Biochemist: The target is a DUF3304 domain-containing protein from Burkholderiaceae, and the binder is a 63-residue minibinder.

Target sequence: MGGQTRNLPRPSPMIHAKNDFHRTAAWIAFILECCQFPNRGALAAQFENAGIVDVCECGCNSFGLSMATPELAPGIVTSGHGYGLVFEADFRSRVEDGKTGSLEILLFANDSGHLSYVEIDYCGNAFPVPEQMDLDSMPYHVFESSRLIRT

Starting binder sequence: MNFEERYEKFRELYLESRSAYYLARKAEKFVEYLGEFDPEAVRERFSSFPEEDLERVISIFEQ

In silico complex, binder last:
Amino acid sequence: MGGQTRNLPRPSPMIHAKNDFHRTAAWIAFILECCQFPNRGALAAQFENAGIVDVCECGCNSFGLSMATPELAPGIVTSGHGYGLVFEADFRSRVEDGKTGSLEILLFANDSGHLSYVEIDYCGNAFPVPEQMDLDSMPYHVFESSRLIRT
Amino acid sequence: MNFEERYEKFRELYLESRSAYYLARKAEKFVEYLGEFDPEAVRERFSSFPEEDLERVISIFEQ
Repeated sequence: MGGQTRNLPRPSPMIHAKNDFHRTAAWIAFILECCQFPNRGALAAQFENAGIVDVCECGCNSFGLSMATPELAPGIVTSGHGYGLVFEADFRSRVEDGKTGSLEILLFANDSGHLSYVEIDYCGNAFPVPEQMDLDSMPYHVFESSRLIRT
Repeated sequence: MNFEERYEKFRELYLESRSAYYLARKAEKFVEYLGEFDPEAVRERFSSFPEEDLERVISIFEQ
């Protein structure tokens, strides 16, 4: 019966609880500091001028953004891109049994060019995001859409 | 095929289908965590994705 704890991940209130403003704020700080987004100021403006909506209740910590005044924050991609993934940053995480894990942060933009969704994914969605993780502060991989505004 | 070579093929998928790229990246992390590539496990885990995208991604892993 190998791997019992891994076959039956036990939810706890903190691991399976809804994401909240404290945890979302911590993720935003991490994203701004560590993801190496090309125009960090433009990304910060997205977070500063949007409401956080649709925080995921599944334990993945993903959340949406709703931009109330888009004229106050320039877009992060050129308009007409369509909704979709525009940026990925992947971080190494050490998981309990010595396996190499990953945490990926995915940024999605809407058709107006503004950040609309942040997806946070631990080990290919194999597990909920742990309360604490041992993450490298440098991503091992970054993807940038060619439509990102870099200045 | 090493990670860099496989990733270049995944980047080509992005130009054709953003959902295929998304799937490729999820599958890569799932396979990496398990420590082995098992195409039937990948098909089962990501069965909600279009079959065409699944087979393209699996084909890249098999190269």

What does the site look like?

Structural biologist: It is a face of beta strands bordered by loops. The target presents acidic E88, D90, E104, E119 and D121 alongside hydrophobic L85, L106, F108 and F143. The binder's second helix lies across it, with the first and third helices also reaching the target. The structures and every effect on binding here are computed predictions rather than measurements.

Biochemist: Compare the R11L variant with the starting binder: which binds the target more tightly?

Structural biologist: Neither; they look equivalent in the predictions. In the first helix, R11 has no consistent partner, while leucine rests against the target's F143. That added hydrophobic contact brings no evident gain, so the start remains the running best.

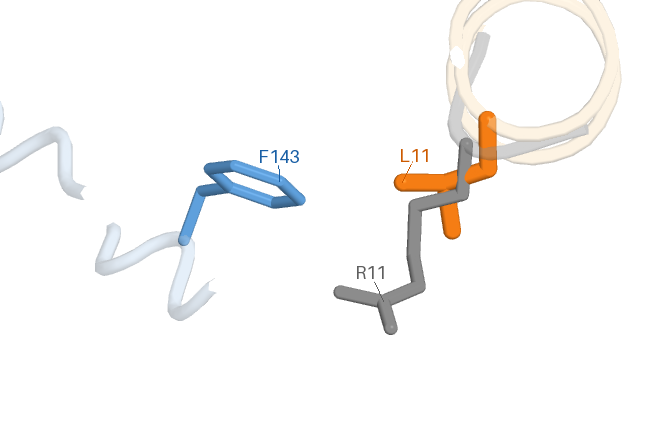
R11L beside target F143, with the old side chain gray, the new one orange and target residues blue. Throughout, dashed lines are the polar contacts of just the one model drawn; only those that persist from model to model count as bonds in the text.

Biochemist: Rank Y33T against the running best: which binds more strongly?

Structural biologist: The running best is predicted to. Y33, in the second helix, lies against the target's V95, K99, C123 and F127. The threonine variant cannot be placed reliably, but so short a side chain probably cannot cover the same patch.

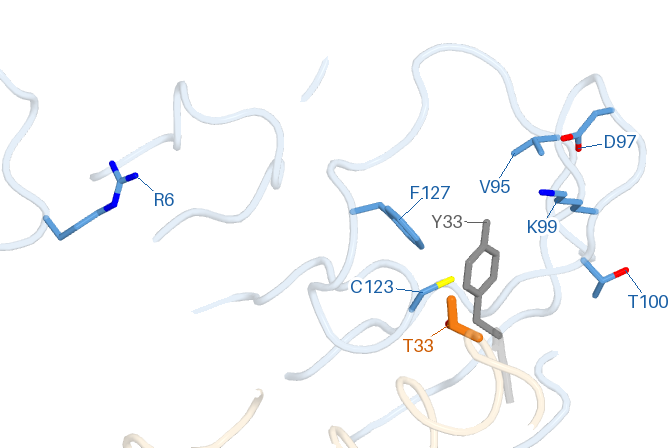
Y33T with target V95, K99, C123 and F127.

Biochemist: Is the binder worse after K26G?

Structural biologist: Yes, it is predicted to bind far worse. K26 reaches from the second helix to form salt bridges with the target's E104, E119 and D121. The glycine variant's placement is uncertain. Losing a positive charge among those acids is a likely cause, and glycine may also loosen the helix.

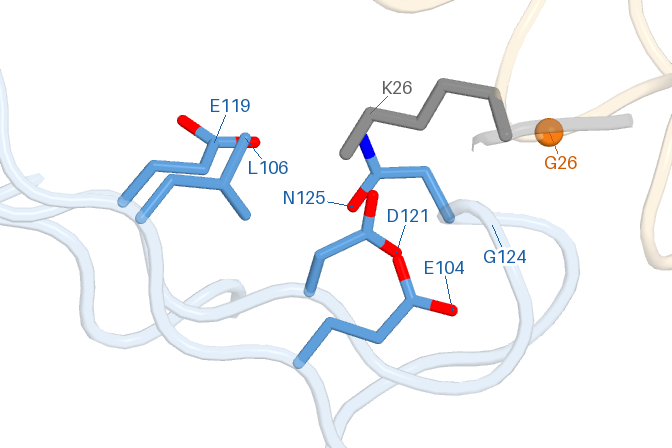
K26G with target E104, E119 and D121.

Biochemist: Between R18E and the running best, which binds more tightly?

Structural biologist: The R18E variant, by prediction, so it becomes the running best. In the second helix, arginine hydrogen-bonds to the target backbone at H81 and Y83; glutamate bonds to the backbone of L85 instead. A carboxylate can accept a bond from a backbone amide, which may anchor this end of the helix better. Binder K29 also gains contact with target C123.

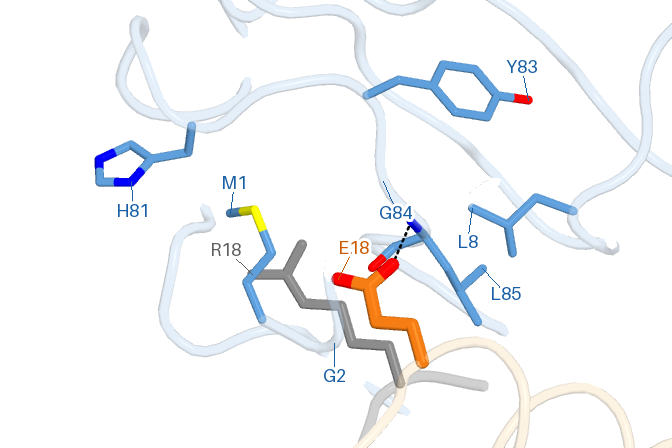
R18E with target H81, Y83 and L85.

Biochemist: How does F49V rank against the running best?

Structural biologist: The running best is expected to bind more strongly. Neither phenylalanine nor valine at this binder loop position keeps steady contact with the target, so the contacts don't explain the loss.

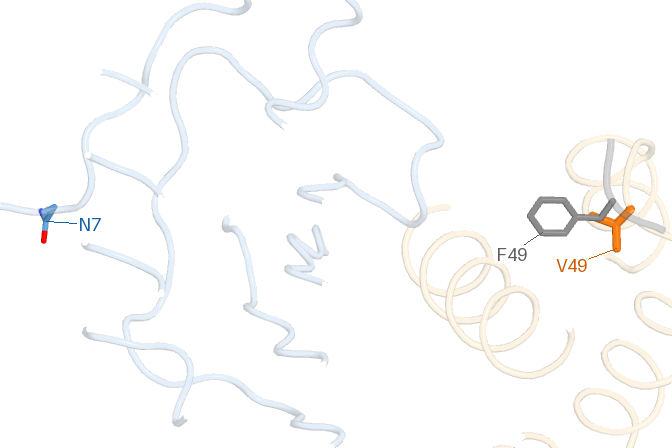
F49V with target N7.

Biochemist: Does R45Q make it a worse binder?

Structural biologist: No, predicted binding improves, and R45Q is carried forward with R18E. In the third helix, arginine touches the target's N125 and hydrogen-bonds to its backbone. Glutamine bonds to the backbone of both G124 and N125, suggesting that a shorter, neutral amide fits this loop well. Binder E32 also picks up contact with target T100.

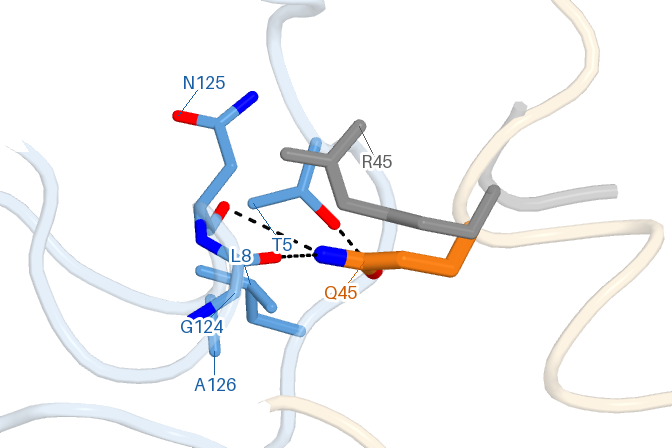
R45Q with target G124 and N125.

Biochemist: Compare K29N with the running best: which holds the target more tightly?

Structural biologist: The K29N variant does in the predictions, and it is kept. Lysine, in the second helix, forms salt bridges with the target's E88, D90 and E104; asparagine gives those up and sits against S102 and C123. Binder K26 now meets target G124, and the backbone of binder Y33 bonds to target K99, while E32 loses its new contact. Perhaps the smaller residue lets the helix settle better, outweighing the lost charge pairs.

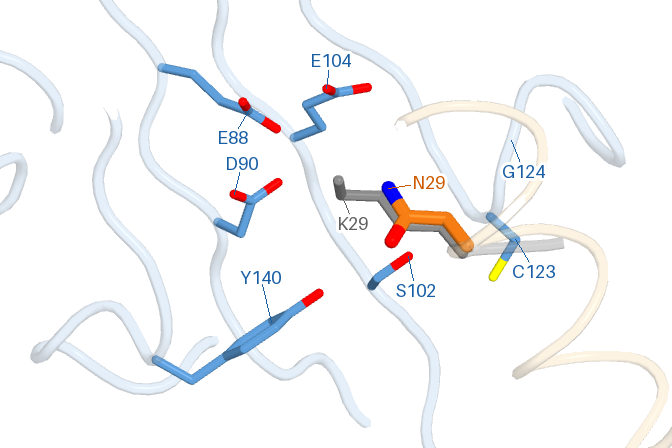
K29N with target E88, D90, S102, E104 and C123.

Biochemist: Rank R25K against the running best: which is stronger?

Structural biologist: The running best has the stronger computed binding. R25, in the second helix, lies against target E88 and forms salt bridges with E88 and D90. Lysine keeps all that and adds a bridge to target E104, so the contacts alone don't account for the drop. Arginine's flat, branched tip may pair with these carboxylates in a better geometry.

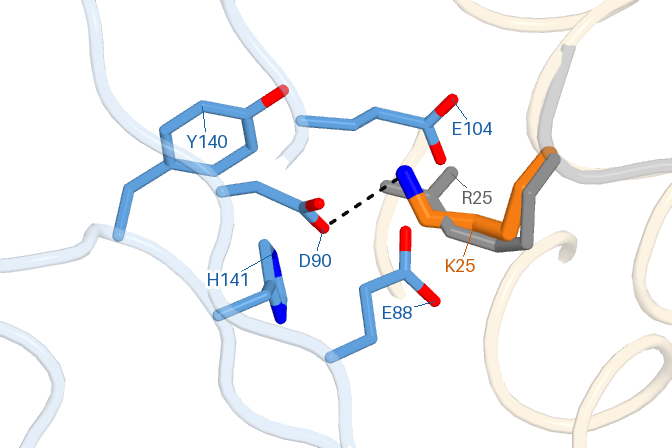
R25K with target E88, D90 and E104.

Biochemist: Is the binder worse after Y7Q than the running best is?

Structural biologist: No, it is predicted to bind far better, making this the new running best. Both residues touch the target's H141 from the first helix. The differences lie elsewhere: binder F3, R11 and R25 gain contact with target Y140, F143 and H141, respectively, while binder Y33 loses its backbone bond to target K99. Removing the bulky ring plausibly lets the helix lie closer along that strand.

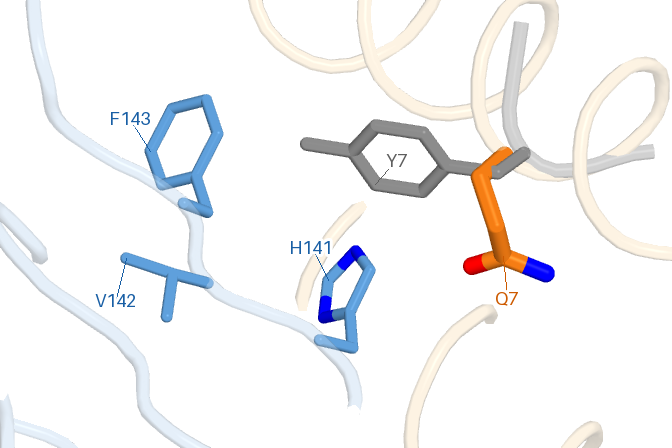
Y7Q with target H141, V142 and F143.

Biochemist: Which binds more tightly, the S17N variant or the running best?

Structural biologist: Neither; as modelled they are equivalent, so serine stays. In this binder loop, serine only grazes the target's Q4. Asparagine makes fuller contact, and binder S19 gains a hydrogen bond to the backbone of target N7, with no apparent benefit.

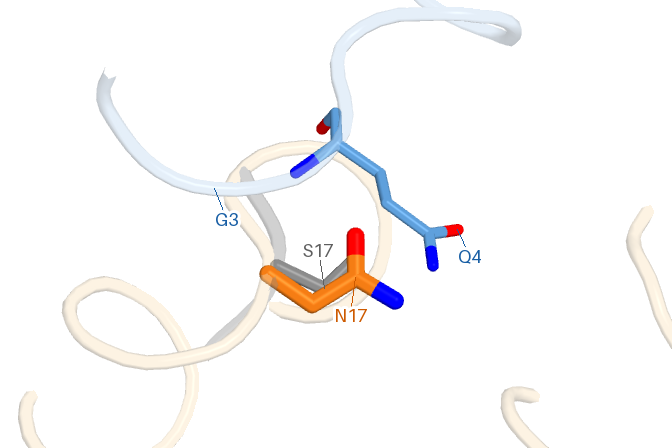
S17N with target G3 and Q4.

Biochemist: Where does S19Q rank against the running best?

Structural biologist: About level in predicted binding, and it is not kept. Early in the second helix, serine shares a backbone hydrogen bond with target Q4 and touches N7. Glutamine retains these, leans on target Q4 and R6, and bonds to the backbone of R6 and N7. The backbone of binder S48 also bonds to target N7, but binder E18 lets go of target Q4 and T5, and binder P50 of N7. The gains and losses may cancel.

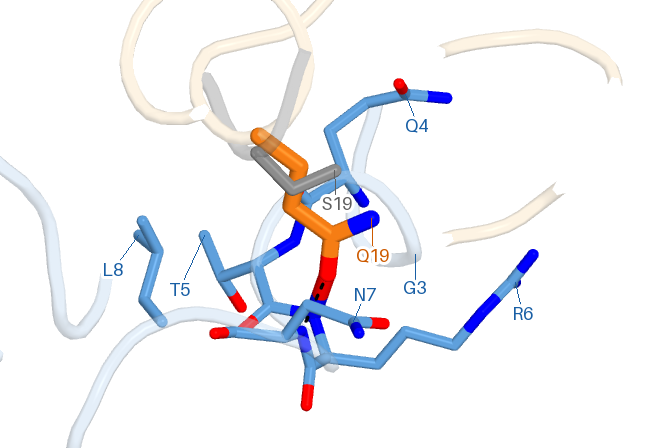
S19Q with target Q4, R6 and N7.

Biochemist: Is binding worse after Y14G?

Structural biologist: Yes, far worse by prediction. From the first helix, Y14 rests on the target's F143 and hydrogen-bonds to S145 and the backbone of L85. Glycine holds none of these. Binder R11, E18 and Y21 also lose interactions with target F143, Q4 and E88, respectively, though binder R25 and N29 gain hydrogen bonds. The tyrosine seems to help seat its neighbours.

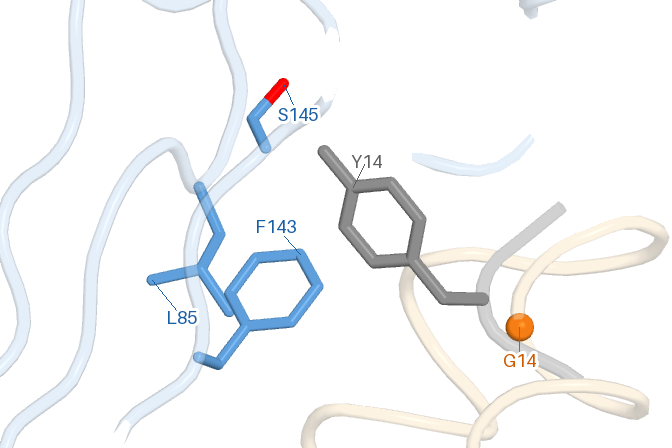
Y14G with target L85, F143 and S145.

Biochemist: Compare E16T with the running best: which is the tighter binder?

Structural biologist: Neither, in the predictions, so the running best stands. At the end of the first helix, glutamate just brushes target Q4, whereas threonine forms a hydrogen bond with it, backbone to backbone. This end of the target may be too flexible for that bond to add much.

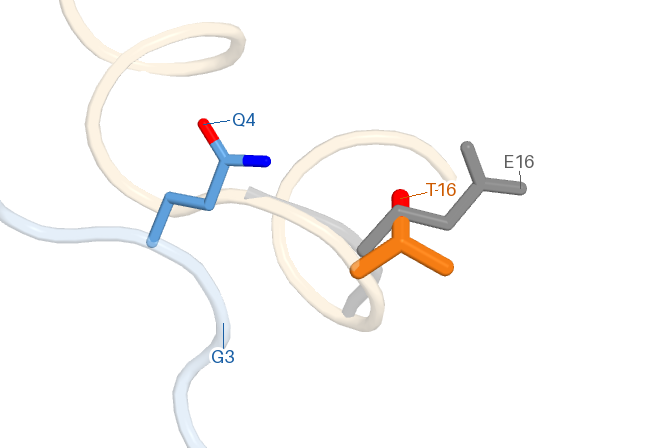
E16T with target G3 and Q4.

Biochemist: Rank Y14T against the running best: which binds more strongly?

Structural biologist: The running best, by a large predicted margin. Threonine still touches target F143 but lacks tyrosine's hydrogen bonds to L85 and S145, presumably because its hydroxyl cannot reach them. Binder R11 and E18 lose contacts too, and new hydrogen bonds from binder Y21, R25 and N29 do not compensate.

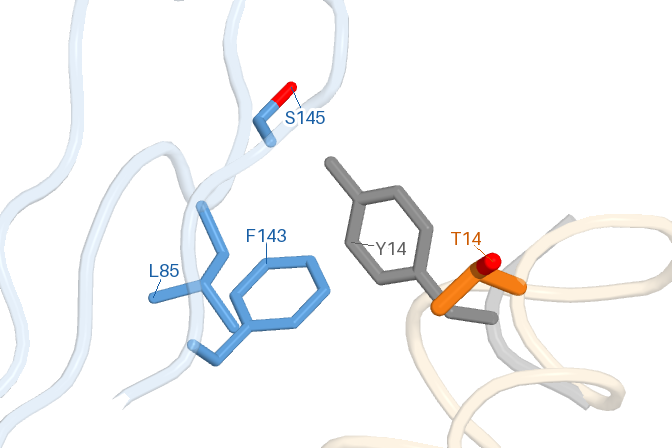
Y14T with target L85, F143 and S145.

Biochemist: Does S17D leave the binder worse off?

Structural biologist: No, it is expected to bind about the same, and serine is retained. Aspartate, like serine, only skims the target's Q4. Together with S17N, this suggests that the loop position accepts small polar residues, neutral or acidic.

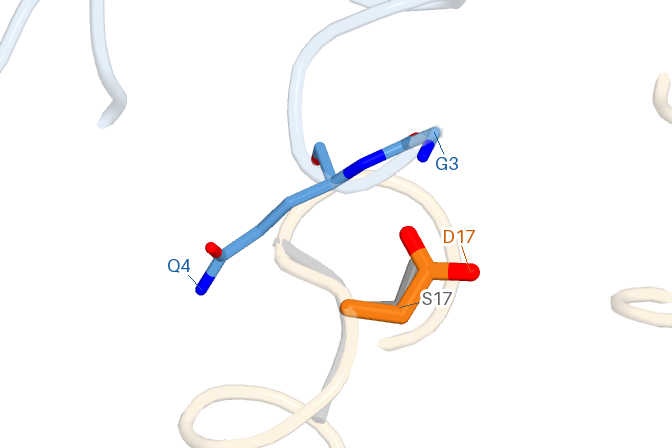
S17D with target G3 and Q4.

Biochemist: Set Y14R beside the running best: which binds more tightly?

Structural biologist: The running best is predicted to bind far more tightly. Arginine reaches target F143 but makes neither the L85 nor the S145 hydrogen bond. Binder R11 and E18 again lose contacts, while binder N29 gains a bond to target D90. Length alone seems insufficient; the position probably needs a rigid ring holding a hydroxyl in place.

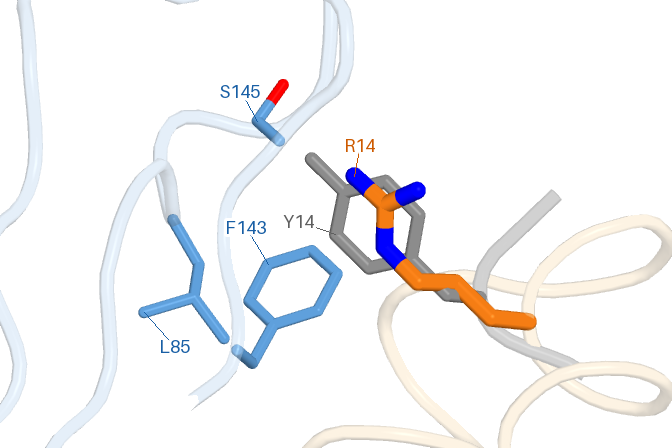
Y14R with target L85, F143 and S145.

Biochemist: How does F49Y rank against the running best?

Structural biologist: Their computed binding looks equivalent, so phenylalanine stays. It now lightly brushes target N7, while tyrosine has no lasting contact. Since valine fares worse here, an aromatic ring may support the binder's own structure.

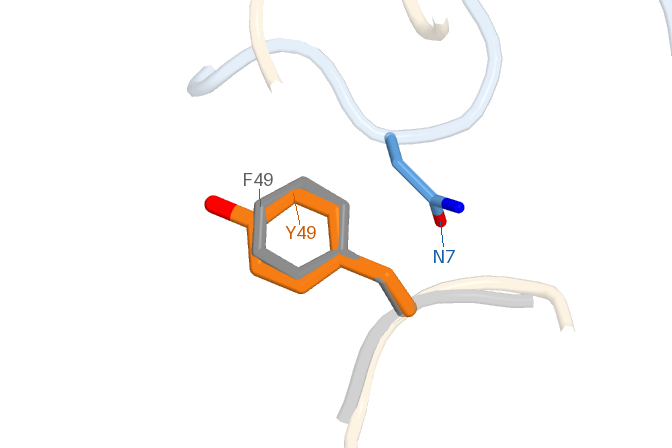
F49Y with target N7.

Biochemist: Is the binder worse after R25L?

Structural biologist: Yes, it is predicted to bind far worse. Leucine still touches target E88, but loses arginine's contact with H141 and its salt bridges to E88 and D90. Binder K26 also loses its bridge to target E104, and binder E18 and Y21 lose hydrogen bonds. A hydrophobic side chain likely leaves those acids covered without a balancing charge.

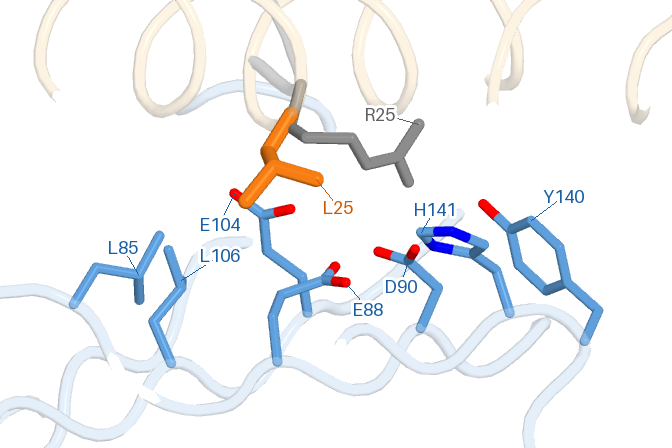
R25L with target E88, D90, E104 and H141.

Biochemist: Which design ranks best overall?

Structural biologist: The one carrying Y7Q+R18E+K29N+R45Q. It is predicted to bind far better than the start, and its interface is modelled with confidence.

Its sequence is: MNFEERQEKFRELYLESESAYYLARKAENFVEYLGEFDPEAVREQFSSFPEEDLERVISIFEQ

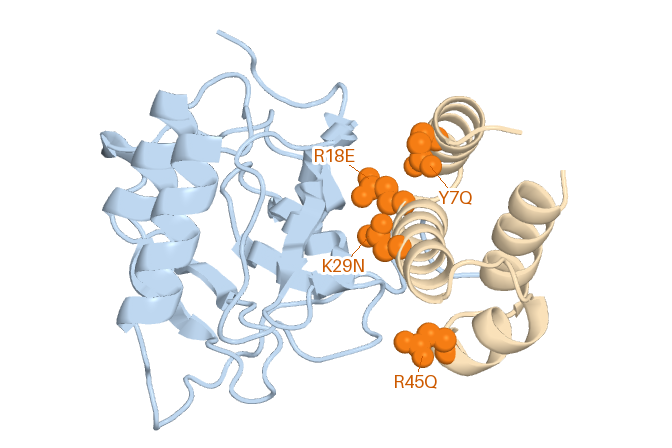
The whole final complex, with the target pale blue, the binder pale orange and the side chains of Y7Q+R18E+K29N+R45Q as orange spheres.

Biochemist: So what does this target want from a binder?

Structural biologist: The predictions favor positive charges facing the acidic strands, flanked by aromatic rings. On the binder, that means arginine at 25, lysine at 26, tyrosine at 14 for both packing and hydrogen bonds, and tyrosine at 33 against the patch around target F127. Binder Y21 and Y22 also cover hydrophobic parts of the strands, though no variant tests them.

Around that core, the predictions prefer neutral amides at binder positions 7, 29 and 45 to the larger starting residues, and a glutamate at 18 that can bond to the target backbone. They disfavor replacing the binder's Y14, shrinking K26 or Y33, swapping R25 even for lysine, and removing the ring at 49. Extra contacts with the target's N-terminal segment bring no predicted gain, and more salt bridges are not automatically better: where a charge sits, and how its side chain fits, appear to matter more.